Researcher: The site on this target, a PsbP C-terminal domain-containing protein from unclassified Deltaproteobacteria, mixes oily side chains with charged and polar ones. How does an 85-residue minibinder cover the first kind without burying the second unpaired?

Target sequence: MLAVVLSLVFTSTQLIAQNDGQPVVNDLLGVTVSPPEGWELVKLPGNDKSIASYRHAESGSQLEVIGTKLINSDMTQVFFDTFHQSLLGADFVEYSAATDTKIGAIDGKQTEYSFEHTGLKLRVVVFSFTKDDSAFLVIGYFEDAKRDTYYESLKSLVDQLKFS

Starting binder: MIEEVKEYIREQIDRAERRFFPDPDARRYAEILRDSLREVDEIERKYDDDDEEAEALLEQIAIRSDFDVKLIYVIFEEREERRNR

The predicted pose of the binder on its target:
Amino acid sequence: MLAVVLSLVFTSTQLIAQNDGQPVVNDLLGVTVSPPEGWELVKLPGNDKSIASYRHAESGSQLEVIGTKLINSDMTQVFFDTFHQSLLGADFVEYSAATDTKIGAIDGKQTEYSFEHTGLKLRVVVFSFTKDDSAFLVIGYFEDAKRDTYYESLKSLVDQLKFS
Amino acid sequence: MIEEVKEYIREQIDRAERRFFPDPDARRYAEILRDSLREVDEIERKYDDDDEEAEALLEQIAIRSDFDVKLIYVIFEEREERRNR
């Protein structure tokens, strides 16, 4: 039985619990997440599968590492498709087709989405991959104009993931 | 299990609407979550209690709802920051 423990609470005023540059260790999924330089570890609403979330205080940009154990390999695409469909449902559109990429020695995909509504322009960059029996998403949420400035922090977060 | 998923989704709808009231886009995005509530109701009608397929479908809806909540938060926090400039 997997009880639906939706422990994250969406609130209008969030107190960010700040820790310094300590890694986040997730023993269940066998992954250690190192903060990119200059980013603060935060707790954000939503996403029970979140391993670590970061915010850049000056820009308001966010990074997130999400992971889950898969029942079987067929569920990999279901998990990734679920996030894709949430983005489309929230009025994002694909900015670019998925491209092959490397996360260290792991083969993965990078996909980008854009959003434009009432003068607000956003960009979401998604790395998706599997390791052993788990699926991961590493996501950057940026203002469109700031994507190129902060993409390197997302890439650093991806490149510094350690698996045990 | 069904009631826990429903209660979570209802709470997120309430928070989105309270957080951004009276923004009409807040009500629009909350409808995504209301659609998920309707989907849970359909599963409740179609499947017997303790059905394994129903549990898998409910888990998938919970994961999707978590993604939806995060995206709503991102969109509206950025809108709020822009409005305060």

Modeller: It begins by laying its third helix across the site, with a few contacts from the second. All structures here are predicted, and every effect on binding comes from a calculation rather than an experiment.

Researcher: With that binder as the baseline, what do Tyr8Arg, Gln60Asp and Tyr73Trp do?

Modeller: The mutant scores far below the baseline. Originally, binder Tyr8 grazes target Gly46, Gln60 rests against target Val78, and Tyr73 lies on target Leu44 and Pro45. The mutant cannot be placed reliably, so its contacts don't reveal which change is responsible.

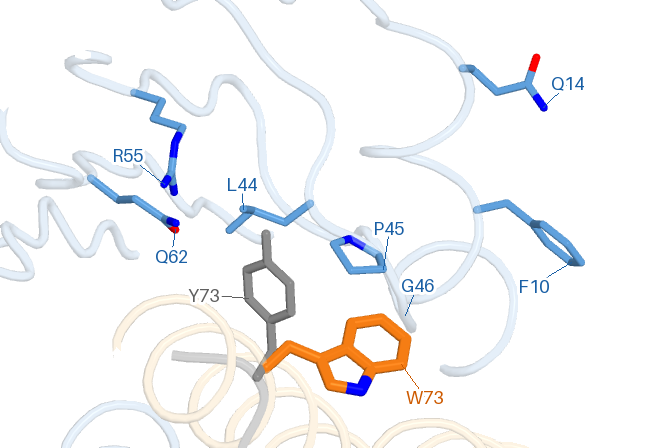
Tyr73Trp near target Leu44, Pro45 and Arg55, with the old side chain gray, the new one orange and target residues blue. These views use one predicted model apiece and draw its polar contacts as dashes; the text follows the consensus of the predictions, so the two can differ.

Researcher: What about Glu59Val with Arg64Asn?

Modeller: Computed binding goes down sharply. In the baseline, binder Glu59 only brushes target Lys49, while Arg64 leans on target Thr82. Asparagine may be too short for that contact, and valine suits helices poorly, but the mutant's placement is too uncertain to check either idea.

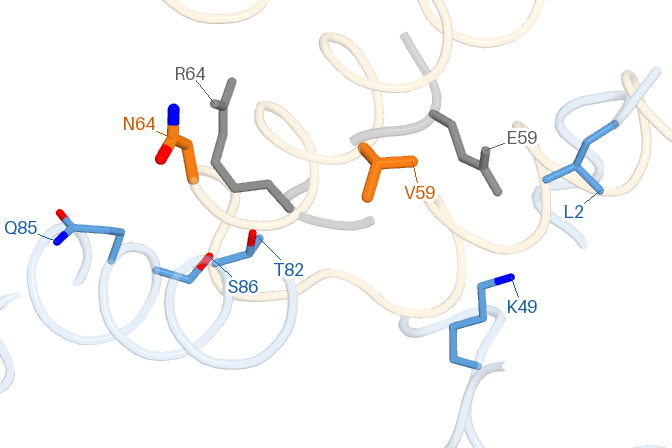
Arg64Asn and Glu59Val overlaid on the baseline pose, near target Lys49, Thr82 and Ser86.

Researcher: And Arg19Asn, Lys70Asn and Glu78Arg?

Modeller: This mutant ranks far worse, with no dependable binding mode. Binder Arg19 is marginal to begin with, but Lys70 hydrogen-bonds to target Gln62 and touches Tyr141, and Glu78 lies against target Leu120 and Leu122. Arg78 could in principle relieve repulsion from target Glu143. Any such benefit seems outweighed, perhaps by the lost reach at position 70.

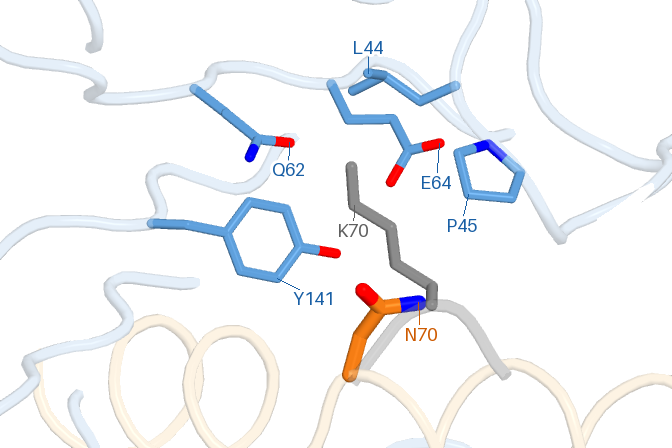
Lys70Asn overlaid on the baseline pose, near target Gln62, Glu64 and Tyr141.

Researcher: How do Phe20Asn, Glu59Lys and Arg82Ile fare?

Modeller: They underperform badly in silico, and the binder sits differently. Its position 20 stays off the target. Lys59, formerly a glutamate near target Lys49, now forms a salt bridge with target Asp91, bonds to the Ala90 backbone and touches Phe115. Binder position 82 leaves target Leu120 and only skims target Ile71. The attractive new contacts belong to another arrangement, and evidently don't compensate for leaving the original one.

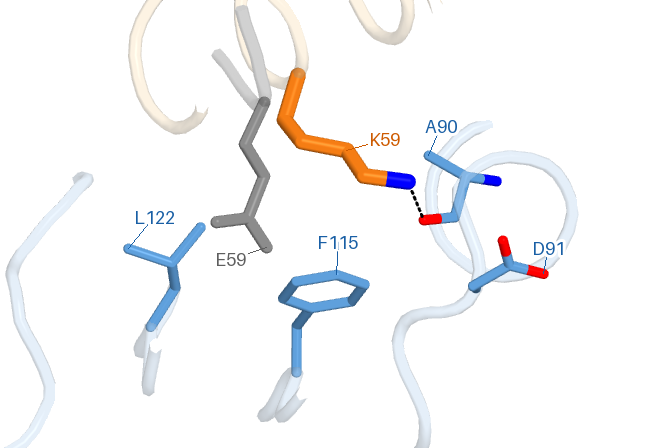
Glu59Lys near target Ala90, Asp91 and Phe115, with the old binder overlaid on the new pose.

Researcher: Suppose the changes are Tyr29Arg and Phe67Ile.

Modeller: They are expected to reduce affinity greatly. Binder Tyr29 touches target Ala90 and hydrogen-bonds to Asp91. Binder Phe67 nestles among target Asn47, Ile66, Phe79, Thr82, Phe83 and Leu137, a largely hydrophobic pocket. Isoleucine probably fills it less well than a flat ring, though Tyr29 is lost too and the mutant's position is unresolved.

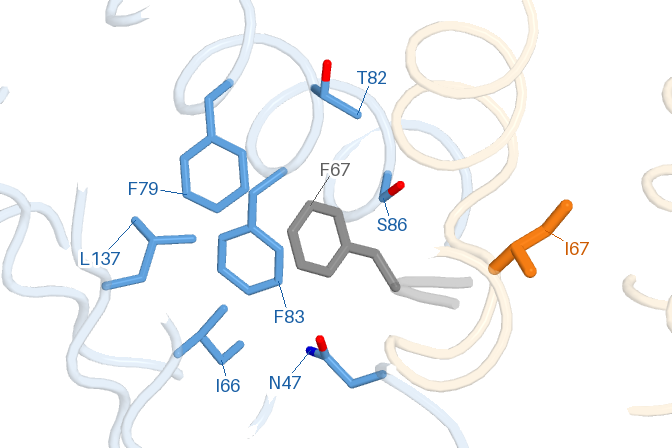
Phe67Ile overlaid on the baseline pose, among target Ile66, Phe79, Phe83 and Leu137.

Researcher: What happens with Glu59Lys and Phe67Met?

Modeller: The pair scores well below the baseline, again without a trustworthy placement. Methionine is hydrophobic but flexible, and may not replace the ring's fit against target Phe79 and Phe83. Binder Lys59 also puts a positive charge where glutamate was near target Lys49, so either change could matter.

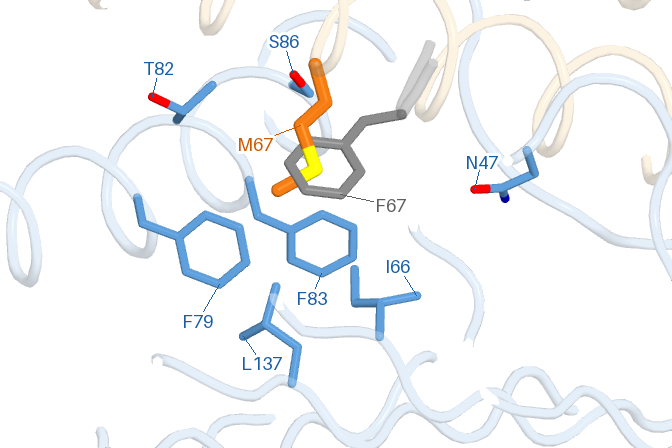
Phe67Met among target Ile66, Phe79, Thr82 and Phe83.

Researcher: And Arg19His with Tyr73Leu?

Modeller: Computed binding is essentially unchanged, so the baseline stays. The binder shifts, its position 19 loses a faint touch with target Thr11 and Ser12, and Leu73 gives up tyrosine's contact with target Leu44 and Pro45. That suggests the ring at 73 contributes little.

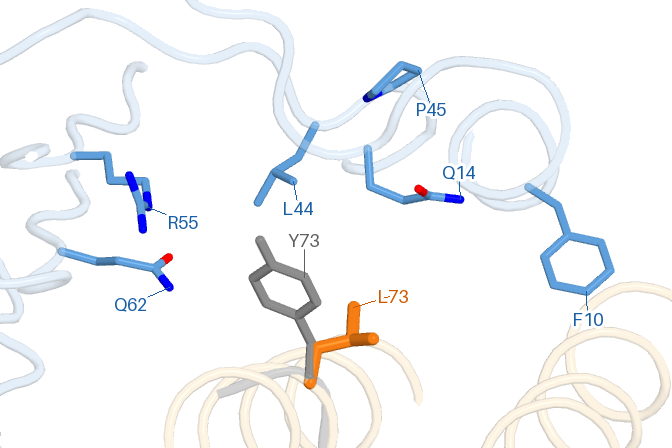
Tyr73Leu near target Leu44, Pro45 and Gln62.

Researcher: What do Arg64Lys and Glu81His do?

Modeller: The mutant ranks better and becomes the baseline. Binder Lys64 keeps arginine's contact with target Thr82. His81 trades a salt bridge with target Arg55 for a fit against target Gly60, where the absent side chain may leave room for a ring. Elsewhere, binder Lys70 gains a salt bridge with target Glu64, and binder Glu78 no longer sits close to the like-charged target Glu143. The benefit may partly lie in those adjustments, and neither change is isolated.

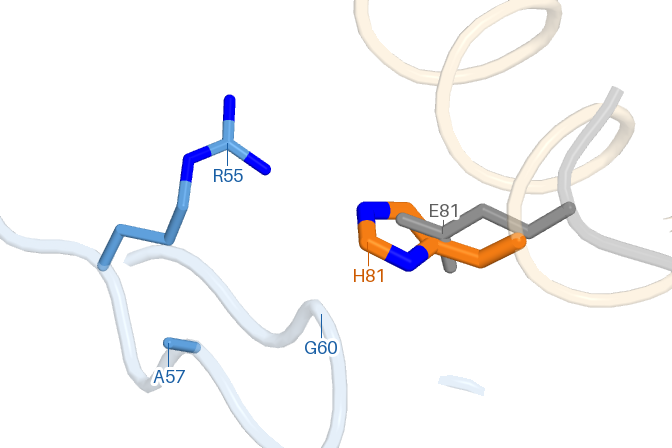
Glu81His near target Arg55, Ala57 and Gly60.

Researcher: On that baseline, what about Ile63Leu, Val69Ser and Leu71Ile?

Modeller: These are expected to enhance affinity, and all three carry forward. Binder Leu63 keeps target Lys49 and Phe79 and adds Thr82. Ile71 keeps target Ser86 and Leu87 while exchanging Ala90 for Phe83 and Phe92. Ser69 gives up only a faint touch with target Pro45 and Gly46. A closer hydrophobic fit plausibly outweighs two losses, binder Glu59's salt bridge with target Lys49 and binder Phe67's contact with target Leu137.

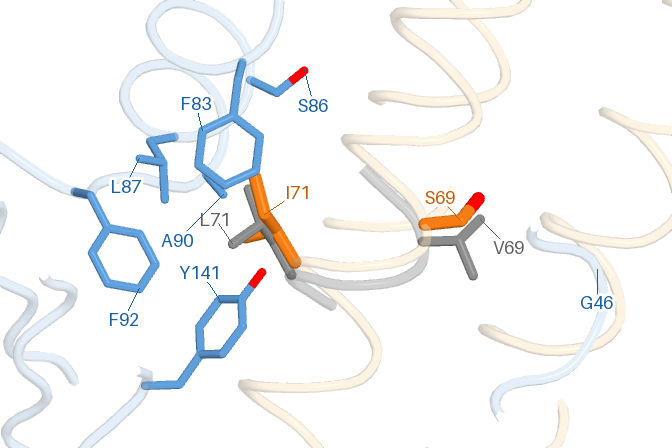
Leu71Ile and Val69Ser with target Gly46, Phe83, Leu87 and Phe92.

Researcher: How about Ile61Val and Lys70Arg?

Modeller: The mutant ranks about level with the baseline and isn't kept. Binder position 61 stays clear of the target either way. Lys70 simply rests against target Glu64 in this baseline, whereas Arg70 forms a salt bridge with it, hydrogen-bonds to target Gln62 and touches Leu44. The contacts don't explain why that brings no gain.

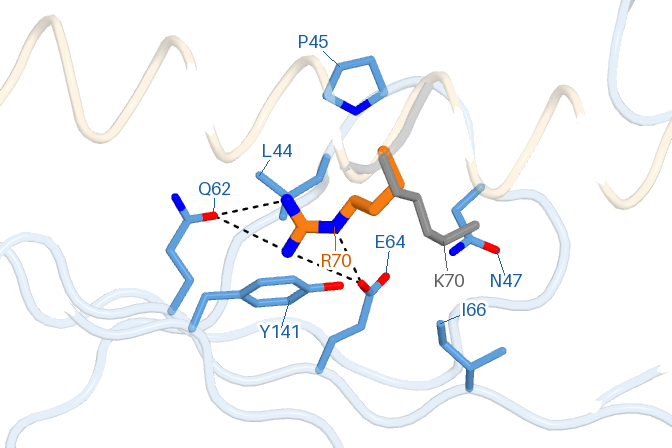
Lys70Arg near target Leu44, Gln62 and Glu64.

Researcher: And Gln60Ile, Tyr73Ile and Arg82Met?

Modeller: Computed binding falls steeply. Binder position 60 loses target Val78, and 73 loses target Leu44. Binder Arg82 hydrogen-bonds to the backbone of target Thr118 and Gly119 and lies against Leu120, and methionine keeps none of that. The binder shifts, also separating its Asp25 from target His117, Leu63 from target Thr82, and Phe67 from target Phe79. Since the earlier Leu73 mutant loses its contact at no apparent cost, positions 60 and 82 are the likelier causes.

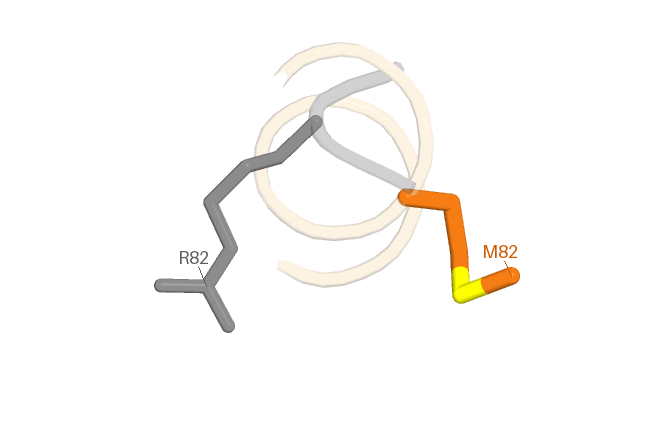
Arg82Met with the old binder overlaid on the new pose and no target residue close enough to draw.

Researcher: What is the effect of Phe67Ser and Val74Ala?

Modeller: The mutant underperforms in silico by a wide margin and has no settled position. Binder Phe67 fits against target Ile66, Phe79, Thr82 and Phe83, and Val74 against target Tyr141. Both replacements are smaller and serine is polar, so they would presumably leave hydrophobic surface uncovered.

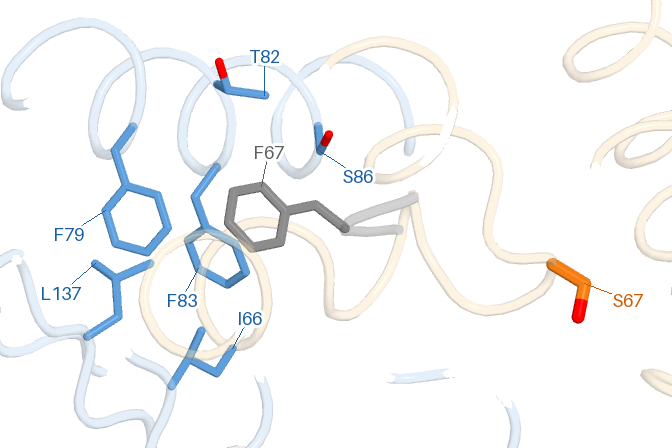
Phe67Ser overlaid on the baseline pose, among target Ile66, Phe79 and Phe83.

Researcher: What about Lys70Arg together with Tyr73Arg?

Modeller: This pair scores above the baseline and replaces it. Both arginines form salt bridges with target Asp48 and Glu64. Arg70, whose predecessor only rests against that glutamate, also hydrogen-bonds to target Ser50 and touches Ile66, while Arg73 keeps tyrosine's contact with target Leu44. Binder Phe67 regains target Leu137, and binder Glu77 bonds to target Gln62. Lys70Arg gives no gain alongside Ile61Val, so the benefit probably needs Arg73, alone or in partnership, to complement this acidic patch.

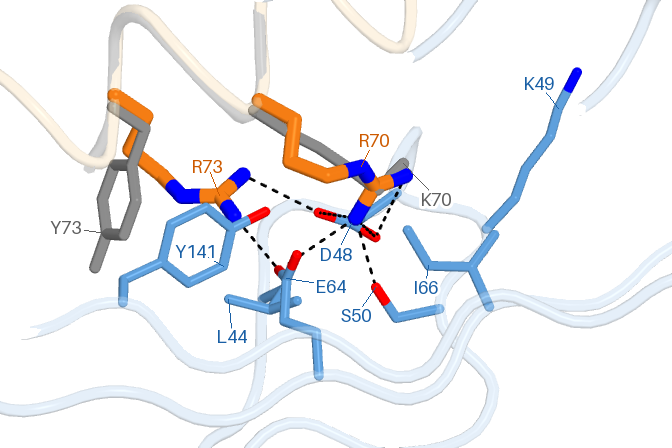
Lys70Arg and Tyr73Arg with target Leu44, Asp48, Ser50 and Glu64.

Researcher: With those arginines in place, how do Phe67Ser and Val74Ala fare?

Modeller: They rank far worse here too, and the placement is unreliable. The changes remove the binder's ring from the pocket lined by target Phe79, Phe83 and Leu137, and trim the side chain facing target Tyr141. The added salt bridges apparently cannot substitute for that packing.

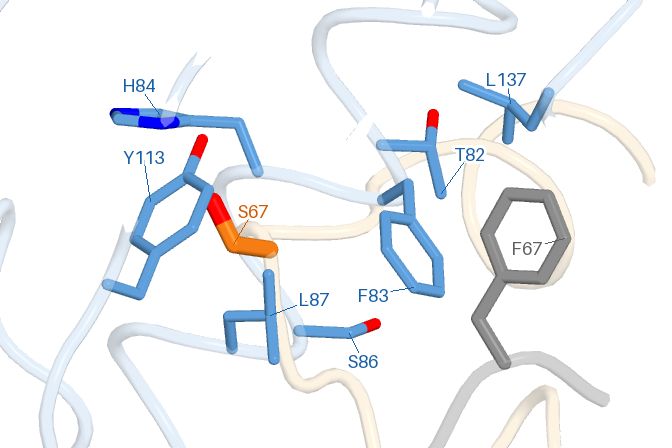
Phe67Ser overlaid on the baseline pose, near target Thr82, Phe83 and Leu137.

Researcher: And Glu31Gln, Gln60Arg and Phe67Ser?

Modeller: A large drop in affinity is predicted. Binder position 31 remains off the target, and Arg60 keeps glutamine's contact with target Val78. Ser67 retains only target Phe83, losing Ile66, Phe79, Thr82 and Leu137. Binder Tyr29 gains a contact with target Ala90 and Asp68 a backbone hydrogen bond with target Ser86, while Arg70 loses target Ser50. With binder Val74 intact, the emptied pocket is the likeliest cause, though Phe67 is never changed alone.

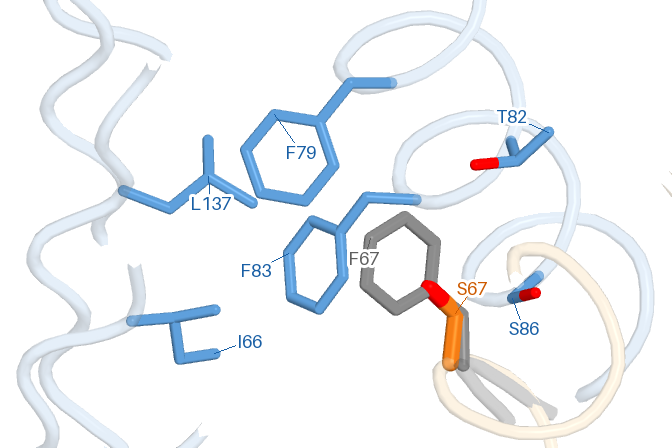
Phe67Ser among target Ile66, Phe79, Phe83 and Leu137.

Researcher: Which design comes out best overall?

Modeller: The one carrying Ile63Leu, Arg64Lys, Val69Ser, Lys70Arg, Leu71Ile, Tyr73Arg and Glu81His. It far outperforms the starting binder in silico, and its interface is predicted with confidence.

Final binder: MIEEVKEYIREQIDRAERRFFPDPDARRYAEILRDSLREVDEIERKYDDDDEEAEALLEQIALKSDFDSRIIRVIFEEREHRRNR

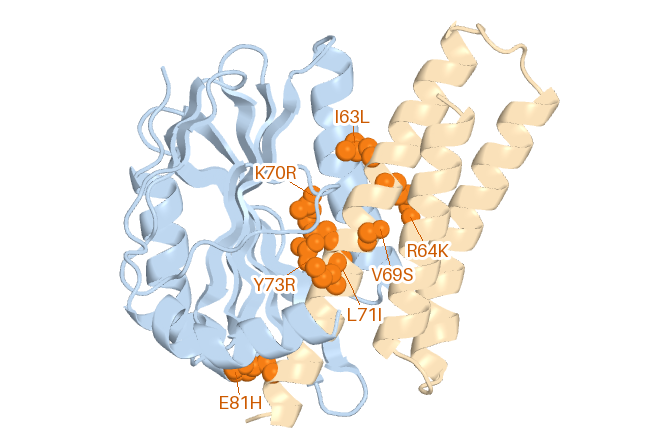
The final complex, with the target pale blue, the binder pale orange and side chains that differ from the start as orange spheres.

Researcher: So what does this target want from a binder?

Modeller: The predictions favor a helix with a hydrophobic centre. That means phenylalanine at binder position 67 in the pocket around target Phe79 and Phe83, flanked by Leu63 and Ile71, with binder Val74 against target Tyr141 and Ile75 against target Phe92 and Phe115.

Around that centre, they favor arginines at binder 70 and 73 facing target Asp48 and Glu64, a long side chain at binder 64 against target Thr82, histidine at 81 against target Gly60, and arginine at 82 reaching the backbone of target Thr118 and Gly119. Binder Asp25, Arg28 and Asp68 supply polar contacts to target His117, Asp91 and Ser86 respectively, though none is tested by a change.

They argue against replacing binder Phe67, even with another hydrophobic residue, and more tentatively against short side chains at 64 or 70 and nonpolar ones at 82. They also argue against counting on a new salt bridge when it comes at the cost of the binder's original seating.